The target is a 3-hydroxylacyl-ACP dehydratase from Ottowia, possibly one domain of it. Enzymes of this family remove water from acyl chains during fatty-acid synthesis.

Target sequence: MSADTVFDAAAGQGRDWIAARIPHQGRMCLLDRVDRMSATESVCSAISHTDADNPLREGGRLGAACGIEYAAQAMALHGALAAQARQVPAPTMGFLVSVRSVALHVPRLDDVPGRLTVQARSDADNGDHSVYTFAISAEDGRPLVDGRAVVMLDAAPLVSS

The site centers on a target strand, F95 to R100, whose L96, V97 and V99 offer a nonpolar surface. A target helix contributes A65, I68 and E69, and loops around P23 to M28, A52 to E58 and L158 to S160 complete the rim. Charge is mixed: R27 and R100 are positive, E58 and E69 negative.

The binder is a 70-residue minibinder with four strands and a helix.

Starting binder sequence: MELRKISEEPDPETGFKNAIYEYEGRYYLALVNENGEVLYLTDNFKEPDSENAQEFWKVMKKTVREYLKR

Predicted starting complex, target first:
């Protein structure tokens, strides 16, 4: 299967397909559809922000910064597919180590009507870590949360010096 | 084993800061606003049993918030 075929096969896939490819299970799997996928971009949809039992809610509210977790899951999915396209094992210890330039355009997500669009664009991948630009938007295109994230594949550098 | 702060880096563009904590061999990123409020804490726990993870996250958020008040 070519690298383009790995990414192309993701388009249109649903929640169960996504959950099988990221570590987030049950209600922690926040995405429900892959809209587009390529070597450089992951675009997914979500409706879980409307769920009263969303696990990230505090005091009945889903704070806007929780959109970062939505983006992180789109990044995790992209990373898993990128590993598959390279025919290497998916990272076992990848995690979010930095979020910068975070803009919160709304105070909360739970009252946003319609589906969220969750975009993550890979800006760099140097084998040790990946850099993404991400954006969460409403169904009508209104920006909700955006920023830049770094994902590392190994925590060892964090404990050094 | 207690929560340990690994690093803390401000983002001068936004006034937020990134703080990395270690707890029981795992690493967590907190996004903290100018007032010391935790806006986001990563789910690097990544356990298959999401209900147990949810309870763990509630405890972790509270623990980080208390640590930041020191």
């Amino acid at each position: 299967m070519s690298a383009d075929t790995v990414f192309d096969a993701a388009a249109g896939q649903g929640r169960d397909w996504i959950a099988a490819r990221i570590p987030h299970q049950g209600r922690m799997c926040l995405l429900d559809r892959v809209d587009r996928m390529s070597a450089t971009e992951s675009v997914c949809s979500a409706i879980s922000h409307t769920d009263a039992d969303n696990p990230l809610r505090e005091g009945g509210r889903l704070g806007a910064a929780c959109g970062i977790e939505y983006a992180a899951q789109a990044m995790a999915l992209h990373g898993a597919l990128a590993a598959q396209a390279r025919q290497v094992p998916a990272p076992t210890m990848g995690f979010l180590v930095s979020v910068r330039s975070v803009a919160l355009h709304v105070p909360r997500l739970d009252d946003v009507p319609g589906r969220l669009t969750v975009q993550a664009r890979s800006d760099a991948d140097n084998g040790d870590h990946s850099v993404y630009t991400f954006a969460i938007s409403a169904e009508d295109g209104r920006p909700l949360v955006d920023g830049r994230a770094v994902v590392m594949l190994d925590a060892a550098p964090l404990v050094s010096s | 084993m207690e929560l340990r702060k690994i690093s803390e880096e401000p983002d001068p563009e936004t006034g937020f800061k990134n703080a990395i904590y270690e707890y029981e061999g795992r690493y967590y990123l907190a996004l903290v606003n100018e007032n010391g409020e935790v806006l986001y804490l990563t789910d690097n726990f990544k356990e298959p049993d999401s209900e147990n993870a949810q309870e763990f996250w509630k405890v972790m958020k509270k623990t980080v918030r208390e640590y930041l008040k020191r």

In the starting model, binder L29 covers the central target strand, and Y40 lies against the target helix, with a hydrogen bond to E69. Binder E9 pairs with R100, E51 with R27, and K61 and R65 with E58. All structures and binding effects here are computed estimates, and only experiments could confirm them.

Each variant is compared with the working design, the best so far, which at first is the starting binder.

## Y27R/K69R

This double mutation is predicted to be harmless, scoring about level with the working design, which stays unchanged. On strand 3, binder Y27 touches the target's F95, L158 and V159; R27 keeps only V159, while the binder's F45 moves onto F95. Position 69, on the helix, has no steady target contact either way. The neighbor's move onto F95 may offset the lost aromatic contact.

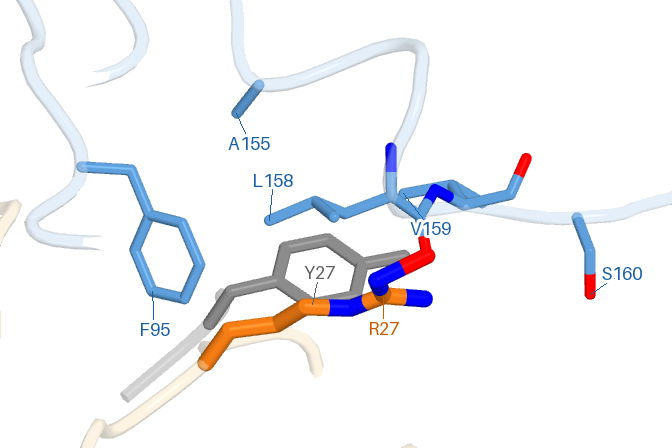
Close-up of Y27R, with the old side chain gray, the new one orange and the target's F95, A155, L158, V159 and S160 blue. Each close-up shows one of several predicted models, with close polar atoms joined by dashes; the text counts only contacts that most of the models share.

## I6A/E13A

The calculation strongly disfavors this pair, so neither mutation is kept. The model settles on no reliable binding arrangement, so new contacts cannot be read. Before the change, binder E13, in a loop, hydrogen-bonds to the target's S101, while I6 on strand 1 has no steady target contact. Alanine removes the acid at 13 and nonpolar bulk at 6, but the contacts do not show which loss matters.

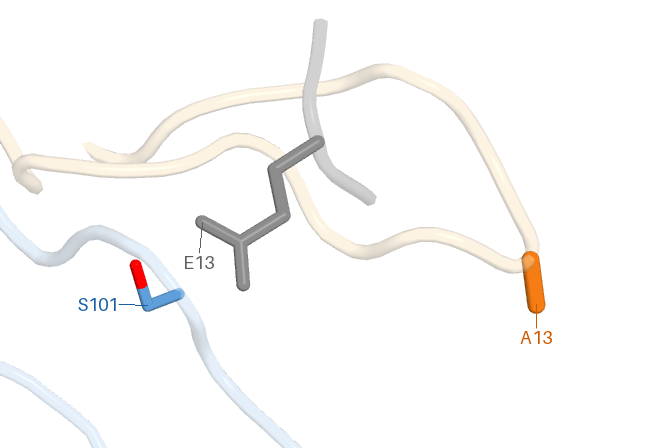
Close-up of E13A, laid onto the earlier design's pose, with the target's S101.

## D11W/Q54L

This variant scores far below the working design, which carries on unaltered. Binder D11, on strand 1, hydrogen-bonds to the backbone of the target's S101, and Q54, on the helix, rests against P55. Again no dependable pose emerges. A likely problem is W11, which puts a large, uncharged ring where a small acid sat close to the target's R100; Q54L was not tested separately.

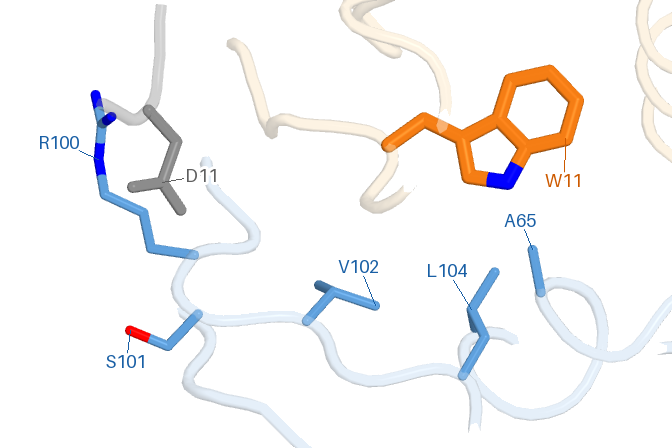
Close-up of D11W, laid onto the earlier design's pose, with the target's A65, R100, S101, V102 and L104.

## E9I/L39F

Predicted to be very harmful, this pair is dropped. Binder E9, on strand 1, forms a salt bridge with the target's R100; L39, on strand 4, only grazes A65 and L104. The variant has no trustworthy pose. Isoleucine cannot pair with R100's positive charge, which probably contributes, though the larger F39 may also be at fault.

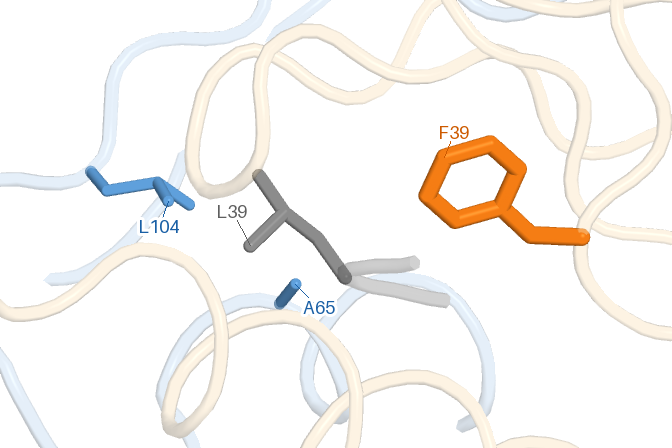
Close-up of L39F, laid onto the earlier design's pose, with the target's A65 and L104.

## L39V/Y40F

The calculation disfavors this pair, and the working design is retained. On strand 4, V39 makes firmer contact with the target's A65 than L39 did. F40 still covers A65, I68, E69 and L96, but the hydrogen bond from Y40 to E69 is gone. Elsewhere, binder L31 leaves V99, and P48 replaces K46 against P23. The missing tyrosine hydroxyl is a plausible cause, since phenylalanine offers E69 no polar partner.

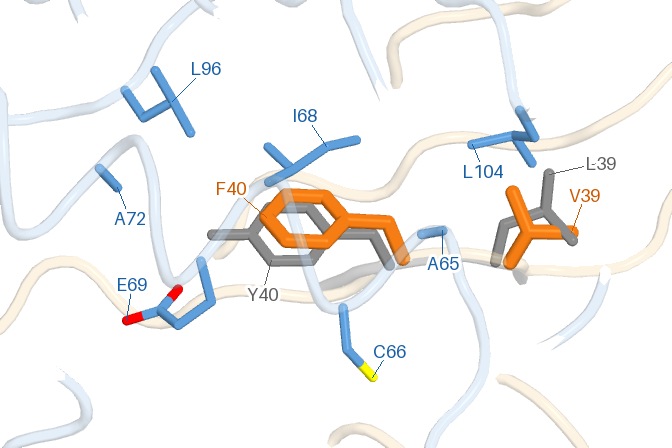
Close-up of Y40F and L39V with the target's A65, C66, I68, E69, A72, L96 and L104.

## D11E/E51R

Here the score barely moves: the pair is predicted to be harmless, but is not adopted. E11 keeps the hydrogen bond to the backbone of the target's S101 and also touches R100. R51 loses the loop salt bridge with the target's R27, as expected between two positive charges, and binder E13 loses its bond to S101. Small new contacts, A53 on M28 and W57 on L56, may compensate.

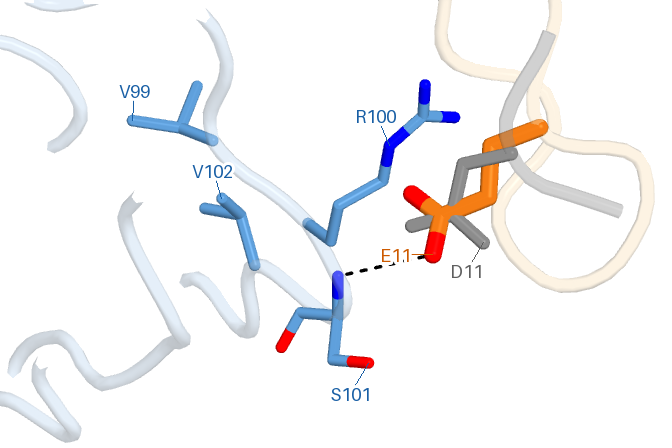
Close-up of D11E with the target's V99, R100, S101 and V102.

## L29F/D49K

This pair is predicted to stabilize the complex, scoring plainly above the working design, and both mutations are carried forward. On strand 3, F29 covers the same target residues as L29 did: L96, V97, S98 and V99. In the loop, K49 reaches H24 and M28, where D49 had no steady contact, and its backbone hydrogen-bonds with that of Q25. The broader ring at 29 probably suits the nonpolar strand, but the two mutations' shares remain unknown.

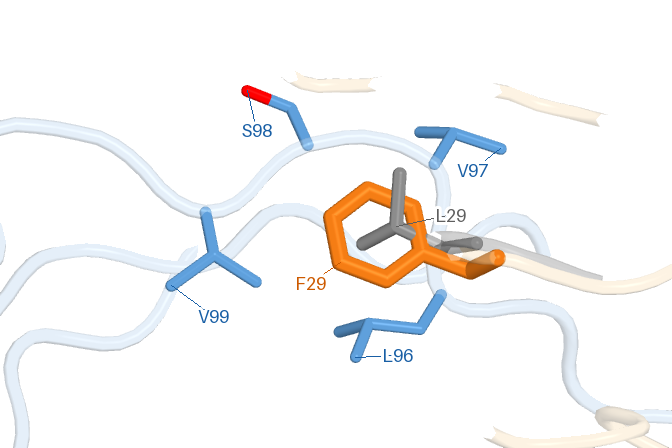
Close-up of L29F with the target's L96, V97, S98 and V99.

## Y40F/K49D

This variant scores below the working design, so Y40 and K49 stay. F40 keeps a broad nonpolar contact with the target helix but again lacks the hydrogen bond to E69. Binder T42 now bonds to E69, evidently without making up the difference. D49 gives up H24, M28 and Q25, and binder E51 releases R27. Loss of the tyrosine hydroxyl may again contribute, alongside the reversal at 49.

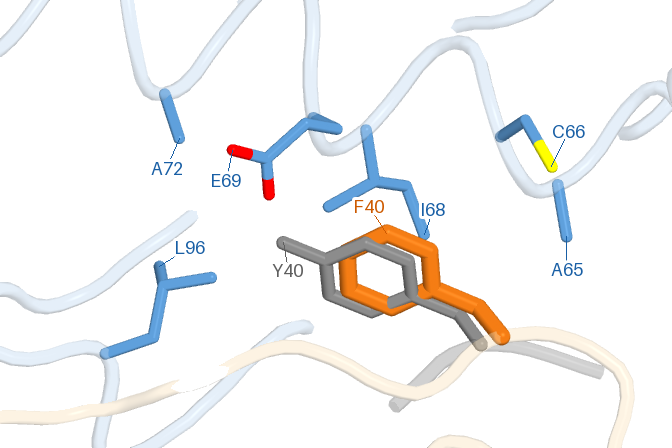
Close-up of Y40F with the target's A65, C66, I68, E69, A72 and L96.

## Y27Q/Y40D

The calculation strongly disfavors this double mutation, which goes no further. Before it, binder Y27 touches the target's F95, L158 and V159, and Y40 covers I68, E69 and L96 while bonding to E69. The variant yields no reliable arrangement. D40 would bring a negative charge toward the negative E69, a likely source of repulsion, though Y27Q cannot be cleared.

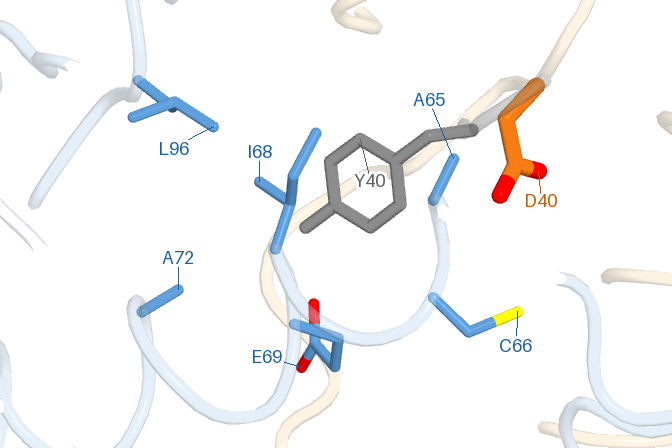
Close-up of Y40D, laid onto the earlier design's pose, with the target's A65, C66, I68, E69, A72 and L96.

## F16V/Y40V

Predicted to be harmful, this pair leaves the working design as it was. The smaller V16, on strand 2, loses F16's contact with the target's V102. V40 touches only A65, giving up I68, L96 and the bond to E69. The whole pose shifts, and T42's new hydrogen bond to E69 does not rescue the score. Two aromatic rings replaced by small side chains probably leave less nonpolar contact.

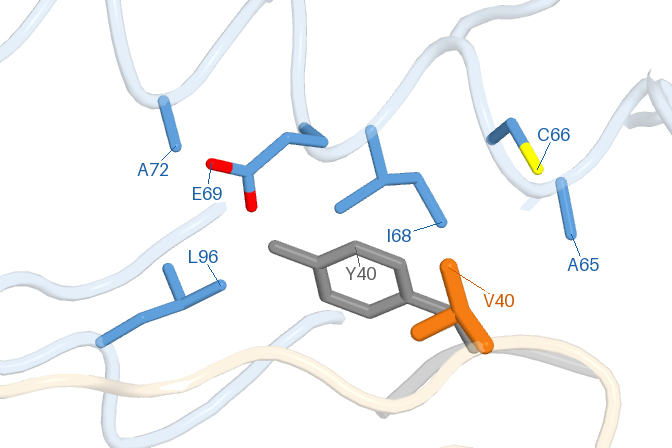
Close-up of Y40V with the target's A65, C66, I68, E69, A72 and L96.

## E13Y/T14V

This variant scores far below the working design and is set aside. Both binder residues sit in the loop beside the target's S101: E13 hydrogen-bonds to it, and T14 rests against it. No dependable pose remains to show what replaces those contacts. One possible reason is that Y13 exchanges an acid for a bulky ring, but T14V changed at the same time.

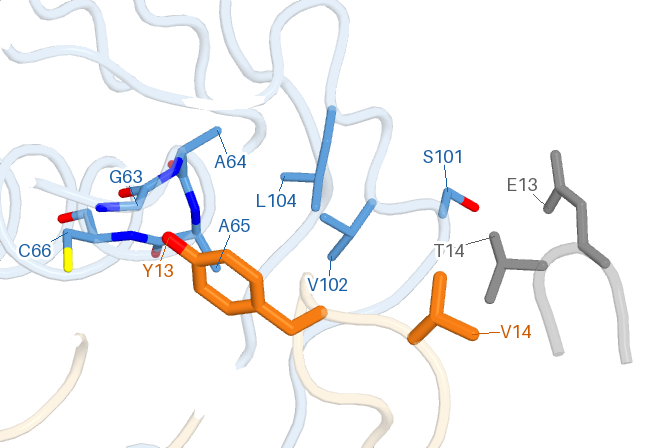
Close-up of E13Y and T14V, laid onto the earlier design's pose, with the target's G63, A64, A65, C66, S101, V102 and L104.

## D11E/L39R

This pair is predicted to destabilize the complex severely, and the working design keeps D11 and L39. E11 retains D11's contact with the target's R100 and its hydrogen bond to the backbone of S101. R39 merely grazes A65, C66 and L104, while the pose shifts and the bonds from E13 to S101 and N18 to S98 disappear. Since E11 keeps its contacts, the charged R39 beside nonpolar residues is the likelier culprit.

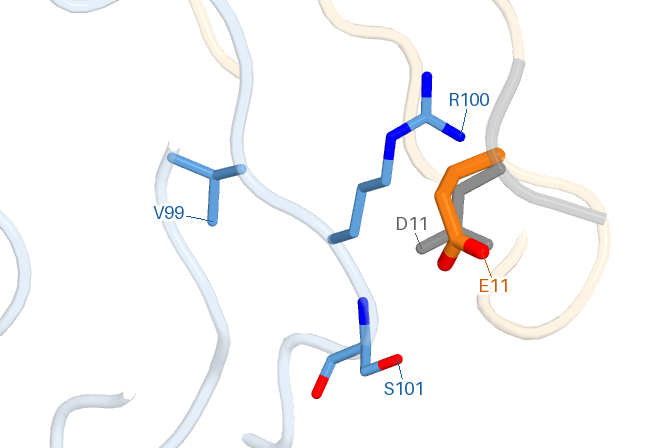
Close-up of D11E with the target's V99, R100 and S101.

## E51A/K61N

The calculation strongly disfavors this variant, and neither mutation is taken up. Binder E51 pairs with the target's R27 from a loop, and K61 pairs with E58 from the helix. Both replacements are uncharged, and the model finds no convincing pose. Because E51R was tolerated earlier, the loss of K61's positive charge opposite E58 is the stronger suspect, though not an isolated one.

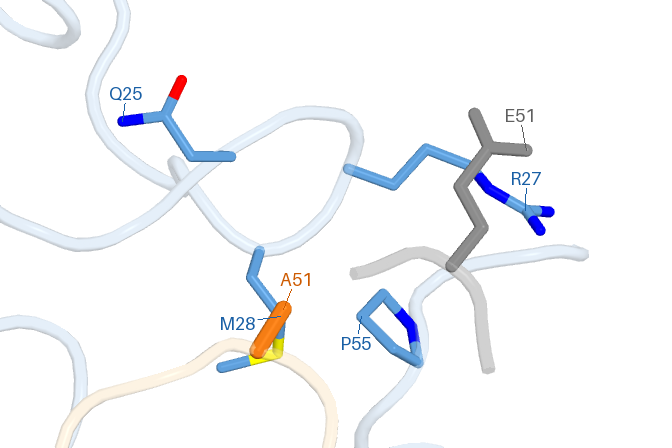
Close-up of E51A, laid onto the earlier design's pose, with the target's Q25, R27, M28 and P55.

## F29L/K49T

Predicted to be very harmful, this pair is rejected, so F29 and K49 remain. F29 covers the target's L96, V97, S98 and V99, while K49 touches H24 and M28. The variant gives no reliable pose. Leucine was present at 29 in the starting binder, which did have a pose, so the contacts do not explain so large a drop.

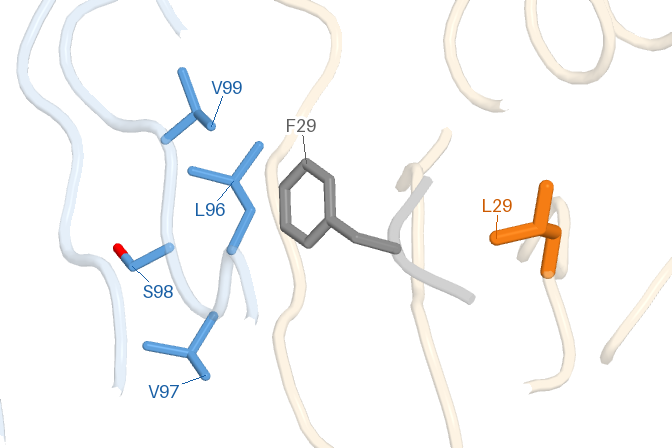
Close-up of F29L with the variant laid onto the earlier design's pose and the target's L96, V97, S98 and V99.

## F29S/K49L

This variant also scores below the working design, which is kept. S29 touches the target's F95 and hydrogen-bonds to the backbone of L96, but gives up F29's contacts with V97, S98 and V99. L49 keeps M28 and loses H24 and Q25. A small polar side chain probably covers this nonpolar strand poorly, although the change at 49 may add to the loss.

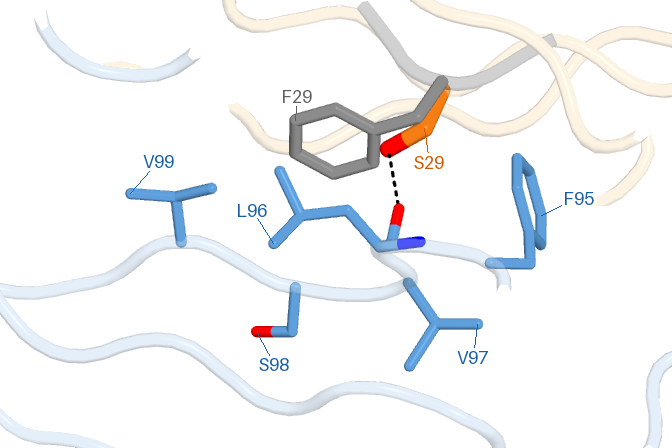
Close-up of F29S with the target's F95, L96, V97, S98 and V99.

## Y40V/T42F

The calculation disfavors this exchange, and Y40 and T42 are retained. V40 touches the target's A65 and I68 but cannot bond to E69. Next along strand 4, F42 gains I68, E69 and L96, where T42 only grazed the surface. Binder N18 loses S98, and E51 loses R27. Nonpolar F42 may restore bulk, but it cannot replace the tyrosine's polar link to E69.

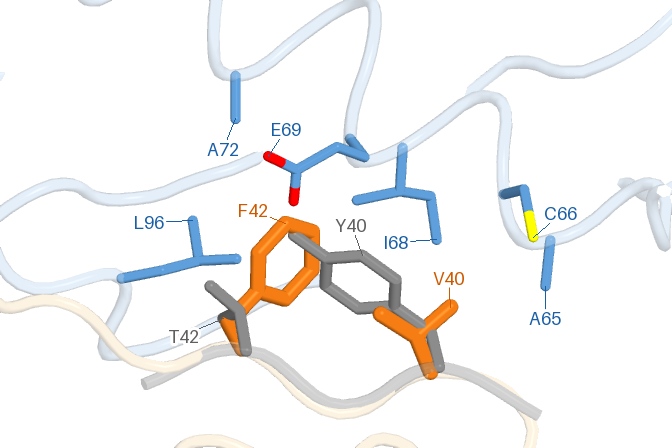
Close-up of Y40V and T42F with the target's A65, C66, I68, E69, A72 and L96.

## P12E/E13D

This pair is predicted to be helpful, scoring plainly above the working design, and both mutations join it. E12 only grazes the target's R100, as P12 did, and the shorter D13 loses E13's contact with S101. Binder T42 now bonds to E69, K46 reaches P23 and A53 meets P55, while E51 releases R27. Extra negative charge near R100 may help, but the direct contacts do not fully explain the gain.

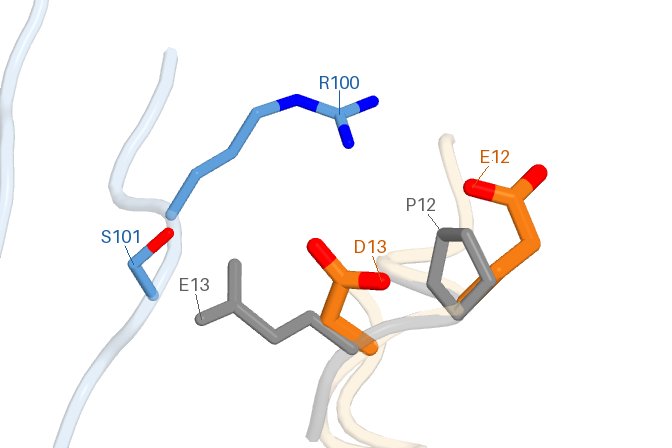
Close-up of E13D and P12E with the target's R100 and S101.

## T14N/D43S

This variant scores below the working design, so T14 and D43 stay. N14 hydrogen-bonds to the backbone of the target's V102 but leaves S101, which D13 now contacts. S43 grazes G94 and F95. Losses include Y40's contact with A65, T42's bond to E69 and A53's contact with P55. With gains and losses this mixed, the contacts do not single out a cause.

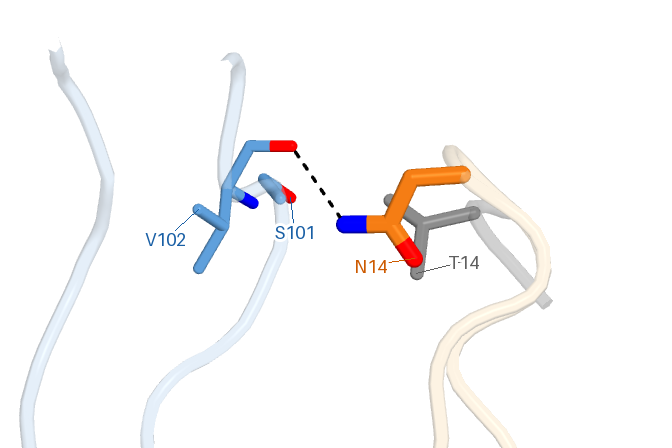
Close-up of T14N with the target's S101 and V102.

## E9D/D43S

The calculation disfavors this pair too, and it is not adopted. D9 appears to improve its local contacts, gaining a salt bridge with the target's R100 and a hydrogen bond to S98, where E9 only grazed R100. S43 grazes F95, and binder K46 loses P23. D43S is a possible culprit, having also been present in the previous losing variant, but it was never tested alone.

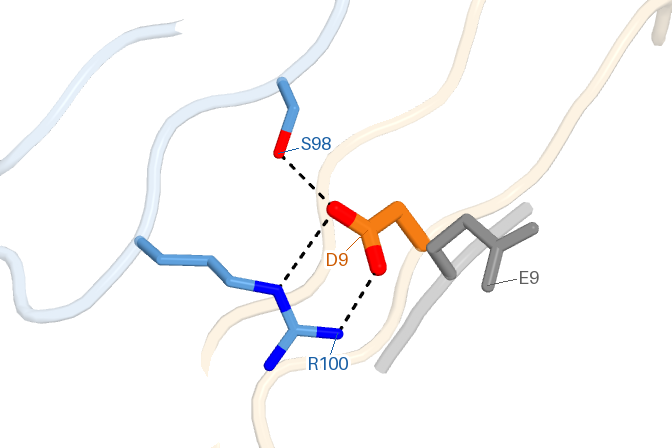
Close-up of E9D with the target's S98 and R100.

## The final design

The best design is the working design with L29F, D49K, P12E and E13D. It is predicted to be far better than the starting binder.

Final binder sequence: MELRKISEEPDEDTGFKNAIYEYEGRYYFALVNENGEVLYLTDNFKEPKSENAQEFWKVMKKTVREYLKR

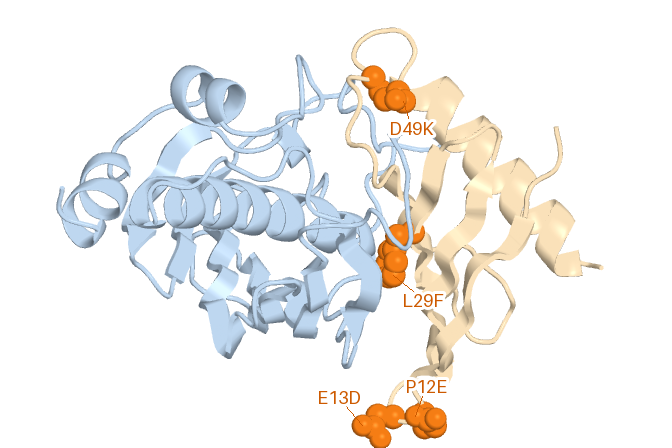
The whole final complex, with the target pale blue, the binder pale orange and the side chains that differ from the start shown as orange spheres.

## What this target wants from a binder

The predictions favor a nonpolar center with polar and charged contacts around it. At binder position 29, facing the target's L96, V97 and V99, they favor a large aromatic; serine and a return to leucine both lost, though always alongside changes at 49. K49 arrived with F29 in a winning pair, but has no clear contact in the final model, so its own value is uncertain.

Position 40 favors tyrosine, which combines a ring against the target helix with a hydrogen bond to E69. Phenylalanine, valine and aspartate all lost there, each with a partner mutation. Position 39 is best left as leucine on present evidence, since valine, phenylalanine and arginine all appeared in losing pairs.

Near the target's R100 and S101, an acid at 11 looks useful: D11 bonds to both in the final model, and glutamate was tolerated once. Acids at 12 and 13 belong to a winning pair, while alanine and tyrosine at 13 appeared in heavy losses. Threonine at 14 remains the safer choice.

On the helix, K61 and R65 offer positive charge to the target's E58, and keeping K61 is prudent. The salt bridge from E51 to R27 seems less essential, since a winning variant loses it. Above all, avoid placing negative charge against E69, small polar residues over the central strand, or a bulky ring at position 11. Because mutations came in pairs, these are preferences to test, not settled rules.